Our target was TsaE from Chromatiales, a protein of tRNA threonylcarbamoyladenosine biosynthesis. The site ran from a loop, along the edge of a strand, to a helix bearing both acidic and hydrophobic side chains.

The target sequence: MSESTTVSIAVTDDAAMRALGAQLGRHCPIGGCVYLVGELGAGKTTLVRGLIQSLGYNGAVKSPTFTIMEPYDLGDREIYHLDLYRLADPEELEYLGIRDYLGDTALLLVEWPNLGAGVVPDPDLRVEIAYDGAARRVDLVAVTEAGHAAVRQFS

The starting minibinder, 68 residues long: DKEEIEKEFKKIKKELLKLYSDEEGVEVFLEKAKEFEIKSGKKYILFQIKLKTKNHSHIFIIILPIKQ

A model of the two together, with the target as the first chain:
């Protein structure tokens, strides 16, 4: 049975955003797609960094603005961090082979997903980050059953 | 075009070396480059770049337009 679920979380600083990412990493489906939605500087990359590092990546996660995709091989799963901010045409993504990443142990984390509309996979979970003064409000919006399972861990 | 690929890779490498200047033993390798054209006729280069530090390696995928 599929249903829409939203959980709202107040996030006070960078450390809290990294911690939220870590919690998502523990509860996201092994093979899924997460959209990260928010304005520049809202905290999308900070959340991604927390998620990736919580799953065992010990290197620096610097996420240069000129990259479109950063794969992370963690042994028992793969994470693909896509940042579509600079994307001019969604067709560019066809040449990444993005459709091939959905079928197994790969988790897709997509920033600026609207710029890849028609090519990026539909999400299991949308993470919507909005400014709330100096803090942030994060809405976890479940889309699929796997997304619902992940979001329920926060309620 | 090999010459344009080499030119653009050198720019990317310079930026990556600057970004990772606080890491030890940084090396940057071009693993693959592929030119492609989308339906509109616009042309691009896809770069797959490996960056190695003393203890880690990392992959960057970059797509840049071709100006000509």
């Amino acid at each position: 049975m599929s249903e829409s679920t939203t959980v709202s979380i107040a996030v006070t600083d960078d450390a809290a955003m990294r911690a939220l990412g870590a919690q998502l990493g523990r509860h996201c489906p092994i093979g899924g797609c997460v959209y990260l939605v928010g304005e520049l500087g809202a905290g999308k990359t900070t959340l991604v960094r927390g998620l990736i590092q919580s799953l065992g990546y010990n290197g620096a996660v610097k996420s240069p603005t000129f990259t479109i995709m950063e794969p992370y091989d963690l042994g028992d799963r793969e994470i693909y961090h896509l940042d579509l901010y600079r994307l001019a045409d969604p067709e560019e993504l066809e040449y990444l082979g993005i459709r091939d990443y959905l079928g197994d142990t790969a988790l897709l984390l997509v920033e600026w997903p609207n710029l890849g509309a028609g090519v990026v996979p539909d999400p299991d979970l949308r993470v919507e980050i909005a400014y709330d003064g100096a803090a942030r409000r994060v809405d976890l919006v479940a889309v699929t059953e796997a997304g619902h399972a992940a979001v329920r861990q926060f309620s | 075009d090999k010459e344009e690929i080499e030119k653009e890779f050198k720019k990317i490498k310079k930026e990556l070396l600057k970004l990772y200047s606080d890491e030890e033993g940084v090396e940057v390798f071009l693993e693959k480059a592929k030119e492609f054209e989308i339906k509109s006729g616009k042309k691009y280069i896809l770069f797959q770049i490996k960056l190695k530090t003393k203890n880690h390696s990392h992959i960057f995928i970059i797509i840049l337009p071709i100006k000509q």

Every structure here was modelled, and every effect on binding was predicted rather than measured.

At the outset, the binder's third strand paired with target I68 and M69, its first helix lay against target K62, P64 and F66, and its first two strands faced target E91, E92, Y95 and L96. Each design made substitutions in the best binder so far, which I'll call the reference.

Relative to the starting reference, F36R/E37D was predicted to disfavor complex formation. In the first strand, arginine kept the phenylalanine's contact with target Y95 but not with E92, despite their opposite charges. Binder position 37 lost its backbone hydrogen bond to target Y95, as did binder K39 to target E91, suggesting that this whole edge had loosened.

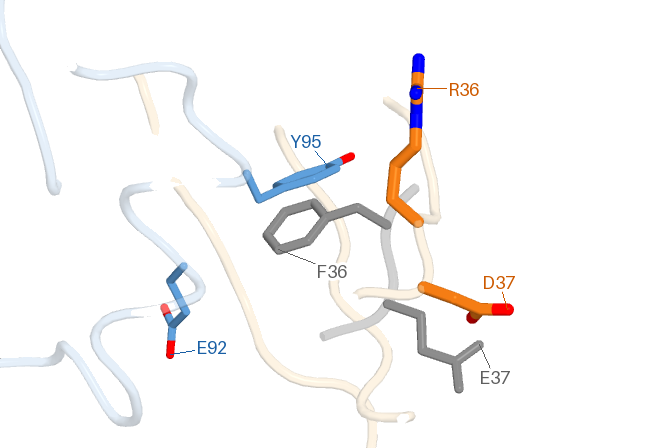
F36R/E37D beside target E92 and Y95, with old side chains gray, new ones orange and target residues blue. The close-ups each come from a single predicted structure, whose polar contacts are dashed; the text counts only contacts that most of the models share.

After L19I/I38L, the binder showed a predicted gain in affinity. In its helix, I19 added target F66 to the contacts with K62 and P64, though a backbone hydrogen bond to K62 went. In its first strand, L38 reached target E92 and Y95 as well as D89 and E91. Moving a branch point may have improved the fit at either place, and this design became the reference.

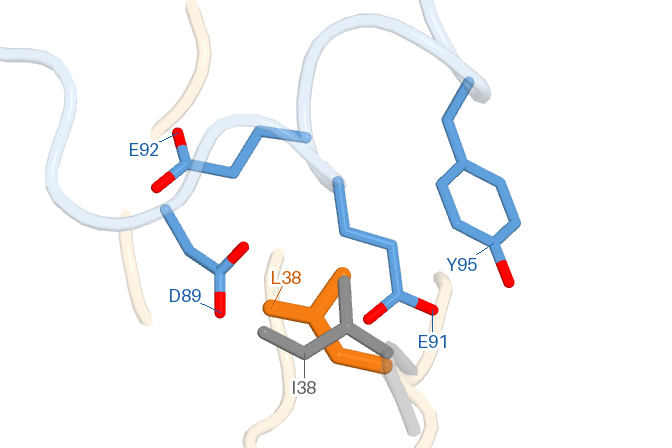
I38L among target D89, E91, E92 and Y95.

If I had to sum up the prediction for L16I/K39I in a word, it'd be worse. Binder helix position 16 shifted from target F66 to P64, and binder I19 also left F66. Binder loop position 39 kept its backbone hydrogen bond to target E91, but no longer offered that acid a positive charge. Either change could have mattered.

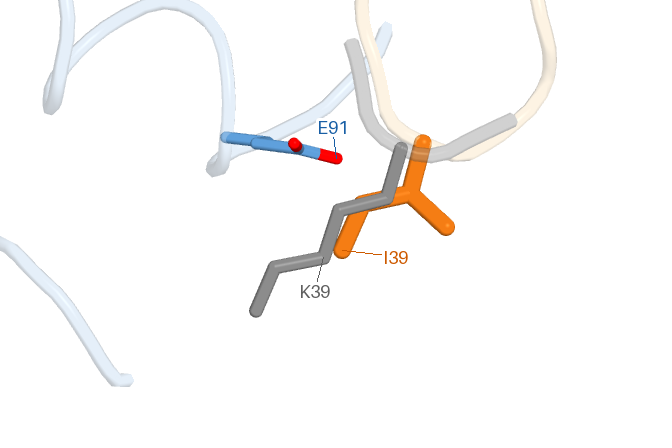
K39I next to target E91.

The F36Q/F60I design was expected to bind far less strongly. Glutamine still rested on target Y95, but isoleucine in the third strand touched only target T67 and E70, whereas the ring had also reached P64. Nearby, binder H58 lost target Y72, so the smaller side chain may have unsettled its neighbors.

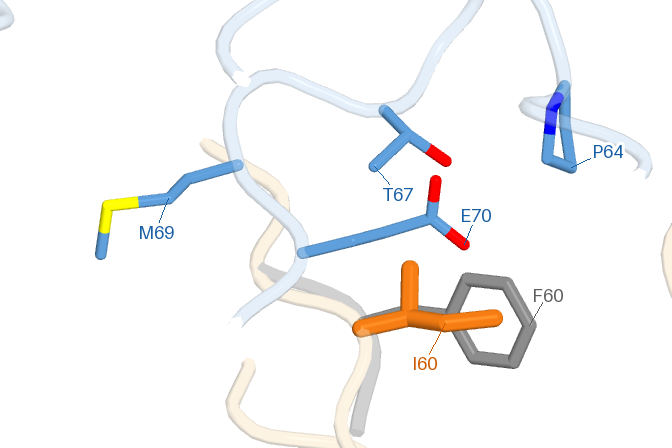
F60I with target P64, T67, M69 and E70.

In the F36L/H58N design, the modelled association was weaker than in the reference. Leucine stayed on target Y95. The third-strand histidine had hydrogen-bonded to target E70 and leaned against Y72, while asparagine made only a hydrogen bond to target Y57. A small amide perhaps could not replace a ring that both bonded and packed.

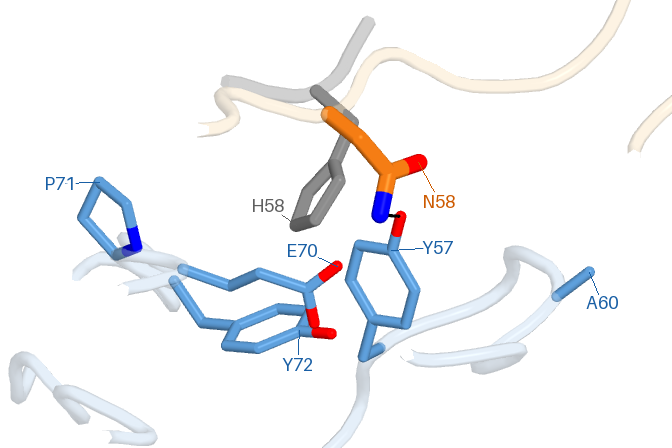
H58N amid target Y57, A60, E70, P71 and Y72.

Compared with the reference, F60A/I61T seemed in the models to disfavor complex formation. Alanine only grazed target T67, leaving P64 and E70 behind. Threonine retained target L96 but lost the backbone pairing with I68 and M69. The binder's third strand had thus given up both packing and hydrogen bonds, a plausible source of the setback.

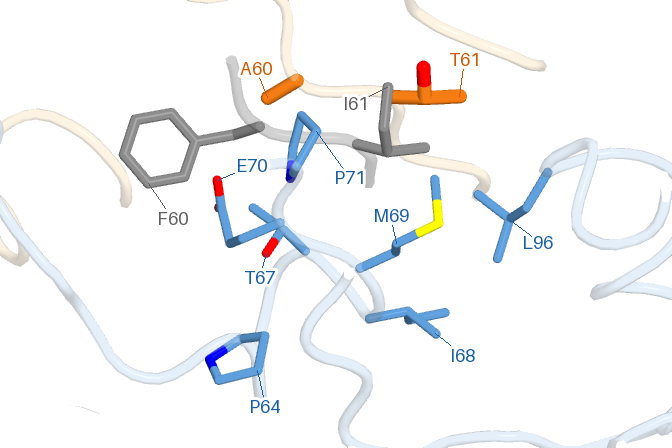
F60A/I61T facing target P64, T67 through P71, and L96.

After D22Y/H58K, the binder showed a large loss in predicted affinity. In the reference, binder loop residue D22 had formed a salt bridge with target K62, and binder H58 had engaged target E70 and Y72. This design could not be placed reliably on the target, so I can only suspect that losing those interactions mattered.

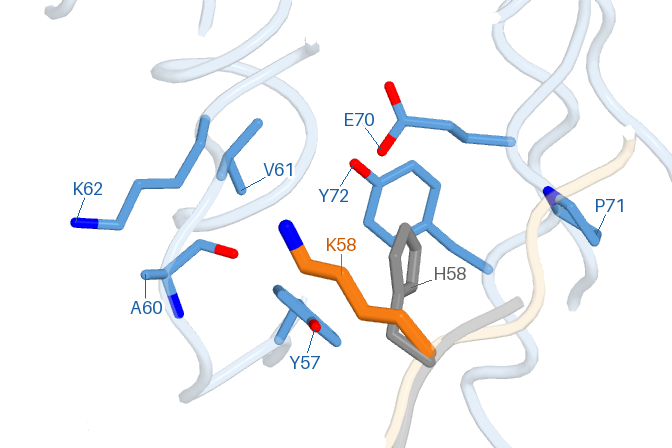
H58K, laid onto the earlier design's pose, near target Y57, K62, E70 and Y72.

My one word for the computed effect of Y44K/I62V would be better. In the second strand, lysine replaced tyrosine's hydrogen bond and packing against target E92 with a salt bridge, a natural match for an acidic helix. In the third, the smaller valine still touched target F66 and T67. The charge pair was the tempting explanation, but the substitutions came together, and both entered the reference.

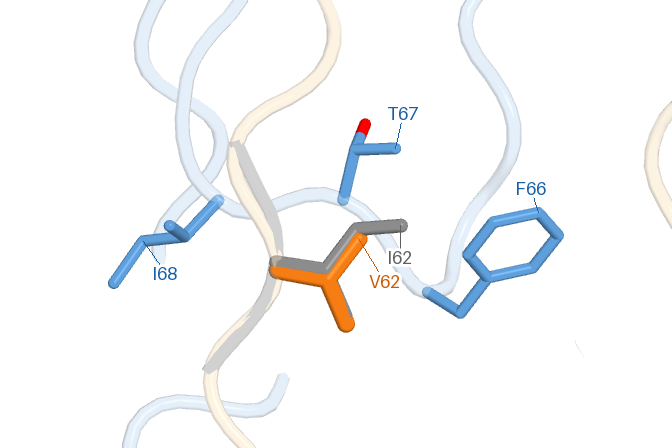
I62V against target F66, T67 and I68.

The F36L/F60Y design probably bound far less strongly, going by the prediction. Leucine again kept target Y95. Tyrosine preserved the ring's contacts with target P64, T67 and E70, and even hydrogen-bonded to the backbone of K62. However, binder H58 lost its hold on target E70, and binder L38 left target E92. Accommodating the hydroxyl may have cost more than it gained.

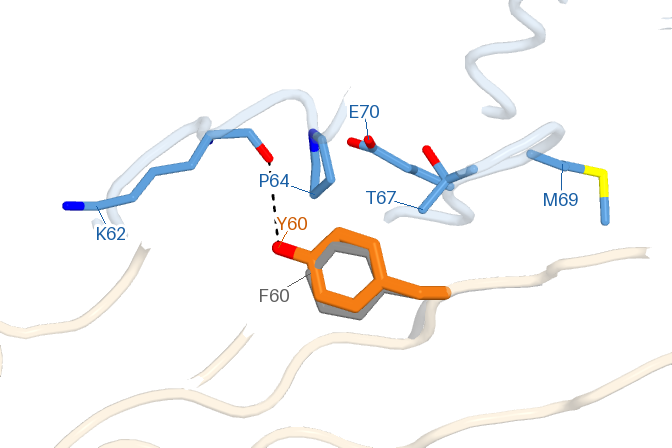
F60Y with target K62, P64, T67, M69 and E70.

With K39E/I61N, the computed hold on the target was weaker than the reference's. Glutamate kept the backbone hydrogen bond to target E91 but brought like charges together. Asparagine lost the pairing with target I68 and M69 and hardly reached L96. Like threonine before it, a small polar residue seemed ill suited to this hydrophobic patch.

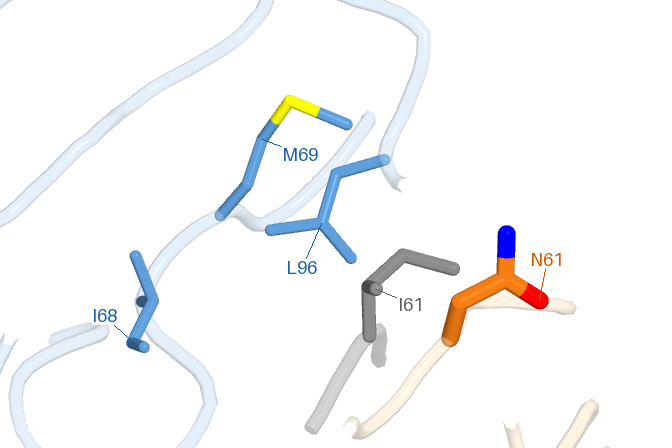
I61N opposite target I68, M69 and L96.

Relative to the reference, H56F/I61Y was predicted to favor complex formation. In the loop before the third strand, phenylalanine covered target A60 as well as G59. Tyrosine preserved the strand pairing and the packing on target M69 and L96, while trading side-chain contact with I68 for P71. Binder I19 also regained its backbone hydrogen bond to target K62. The larger rings may have covered the surface better, and both were carried forward.

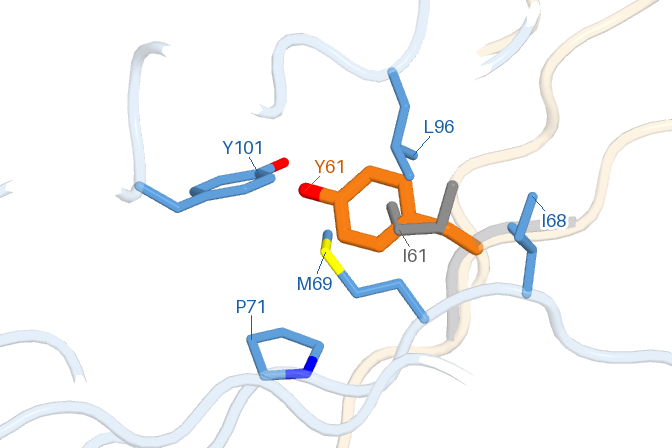
I61Y among target I68, M69, P71, L96 and Y101.

After F36R/F60N, expected affinity fell far below that of the new reference. Arginine once more touched target Y95 without E92. Asparagine kept target T67 and hydrogen-bonded to E70, but both it and binder I19 lost target P64. A polar bond was apparently a poor exchange for covering that proline.

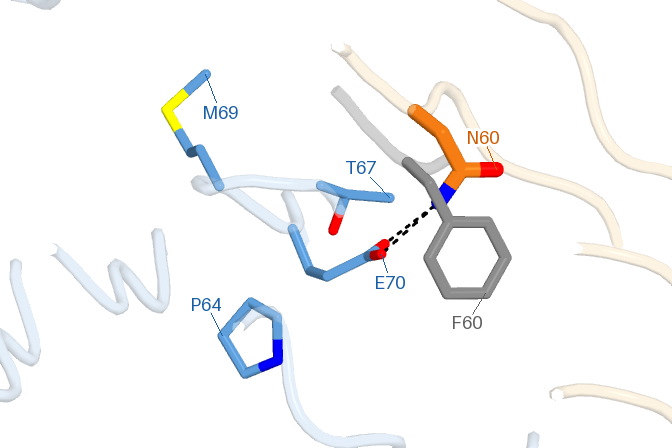
F60N near target P64, T67, M69 and E70.

In a word, the forecast for H58Y/V62I was worse. Tyrosine abandoned the histidine's hydrogen bonds to target Y57 and E70, settling instead on G59 and A60 and bonding to the latter's backbone. Binder F56 lost target A60, perhaps crowded out. The restored isoleucine touched target F66 and T67 just as valine had.

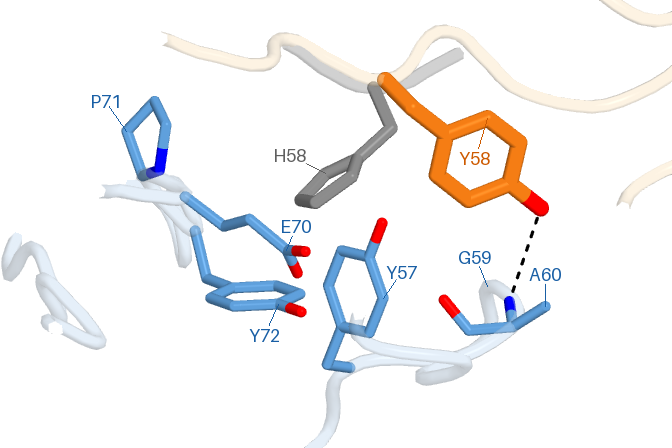
H58Y with target Y57, G59, A60, E70 and Y72.

The K34F/I59L design was predicted to bind about as strongly as the reference, which stayed in place. First-strand position 34 merely brushed target Y95 with either side chain, and third-strand leucine sat on target P71 as isoleucine had. The added ring presumably lay too far out to help.

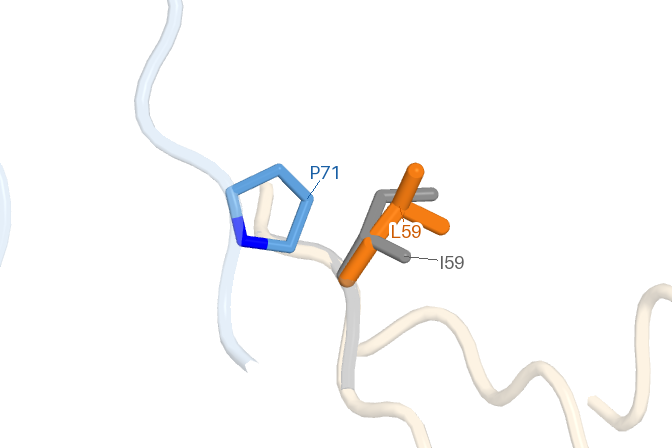
I59L beside target P71.

In the F36M/F56W design, the modelled association was about as strong as in the reference, and neither substitution was kept. Methionine, long and nonpolar, reproduced phenylalanine's contacts with target E92 and Y95. Tryptophan covered the same target G59 and A60, its extra bulk finding no new partner.

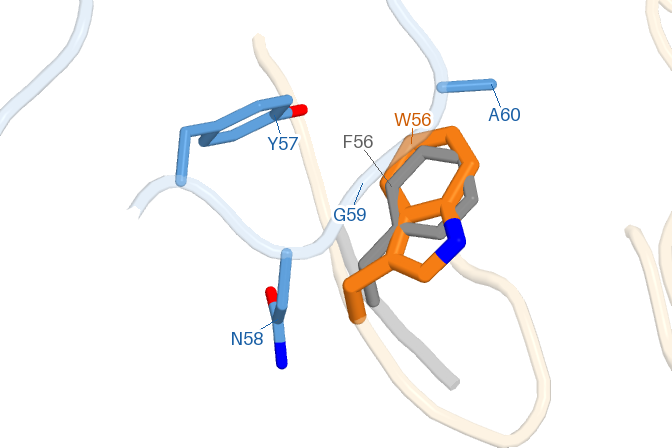
F56W along target Y57, N58, G59 and A60.

Against the reference, Y20Q/D22G was computed to disfavor complex formation. In the helix, glutamine kept tyrosine's contact with target K62, bonded to its backbone and reached target V61. But glycine erased the salt bridge to that lysine, and binder L16 and I19 both left target F66, suggesting that the helix had shifted.

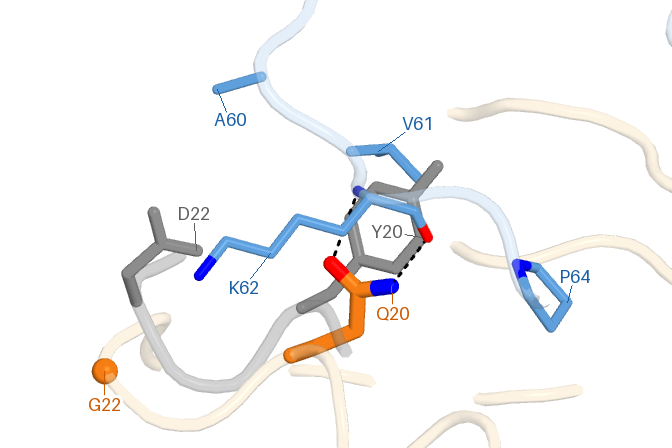
Y20Q/D22G near target A60, V61, K62 and P64.

The best design overall therefore carried L19I/I38L/Y44K/H56F/I61Y/I62V. It was predicted to bind far better than the start, with a confidently modelled interface.

Its sequence: DKEEIEKEFKKIKKELLKIYSDEEGVEVFLEKAKEFELKSGKKKILFQIKLKTKNFSHIFYVILPIKQ

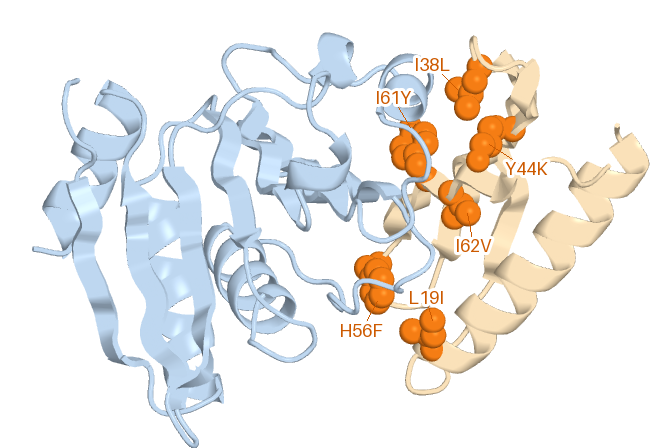
The whole final complex, with the target pale blue, the binder pale orange and side chains that differ from the start as orange spheres.

So what did this target want? Substitutions came in pairs, so my reading of any single position is an inference. The predictions favored a binder strand paired with target I68 and M69, carrying histidine at 58 for target Y57 and E70, phenylalanine at 60 for target P64, a large residue such as tyrosine at 61 and valine at 62, with a hydrophobic ring just upstream at 56. On one flank, they favored binder L16 and I19 against target F66, and binder D22 opposite target K62. On the other, they favored phenylalanine or methionine at binder 36, leucine at 38, and lysines at 39 and 44 facing target E91 and E92.

They disfavored every design that replaced binder F60, H58, D22 or K39, put a small polar residue at 61, or put arginine or glutamine at 36. Above all, they argued against gaining a new hydrogen bond at the expense of established packing.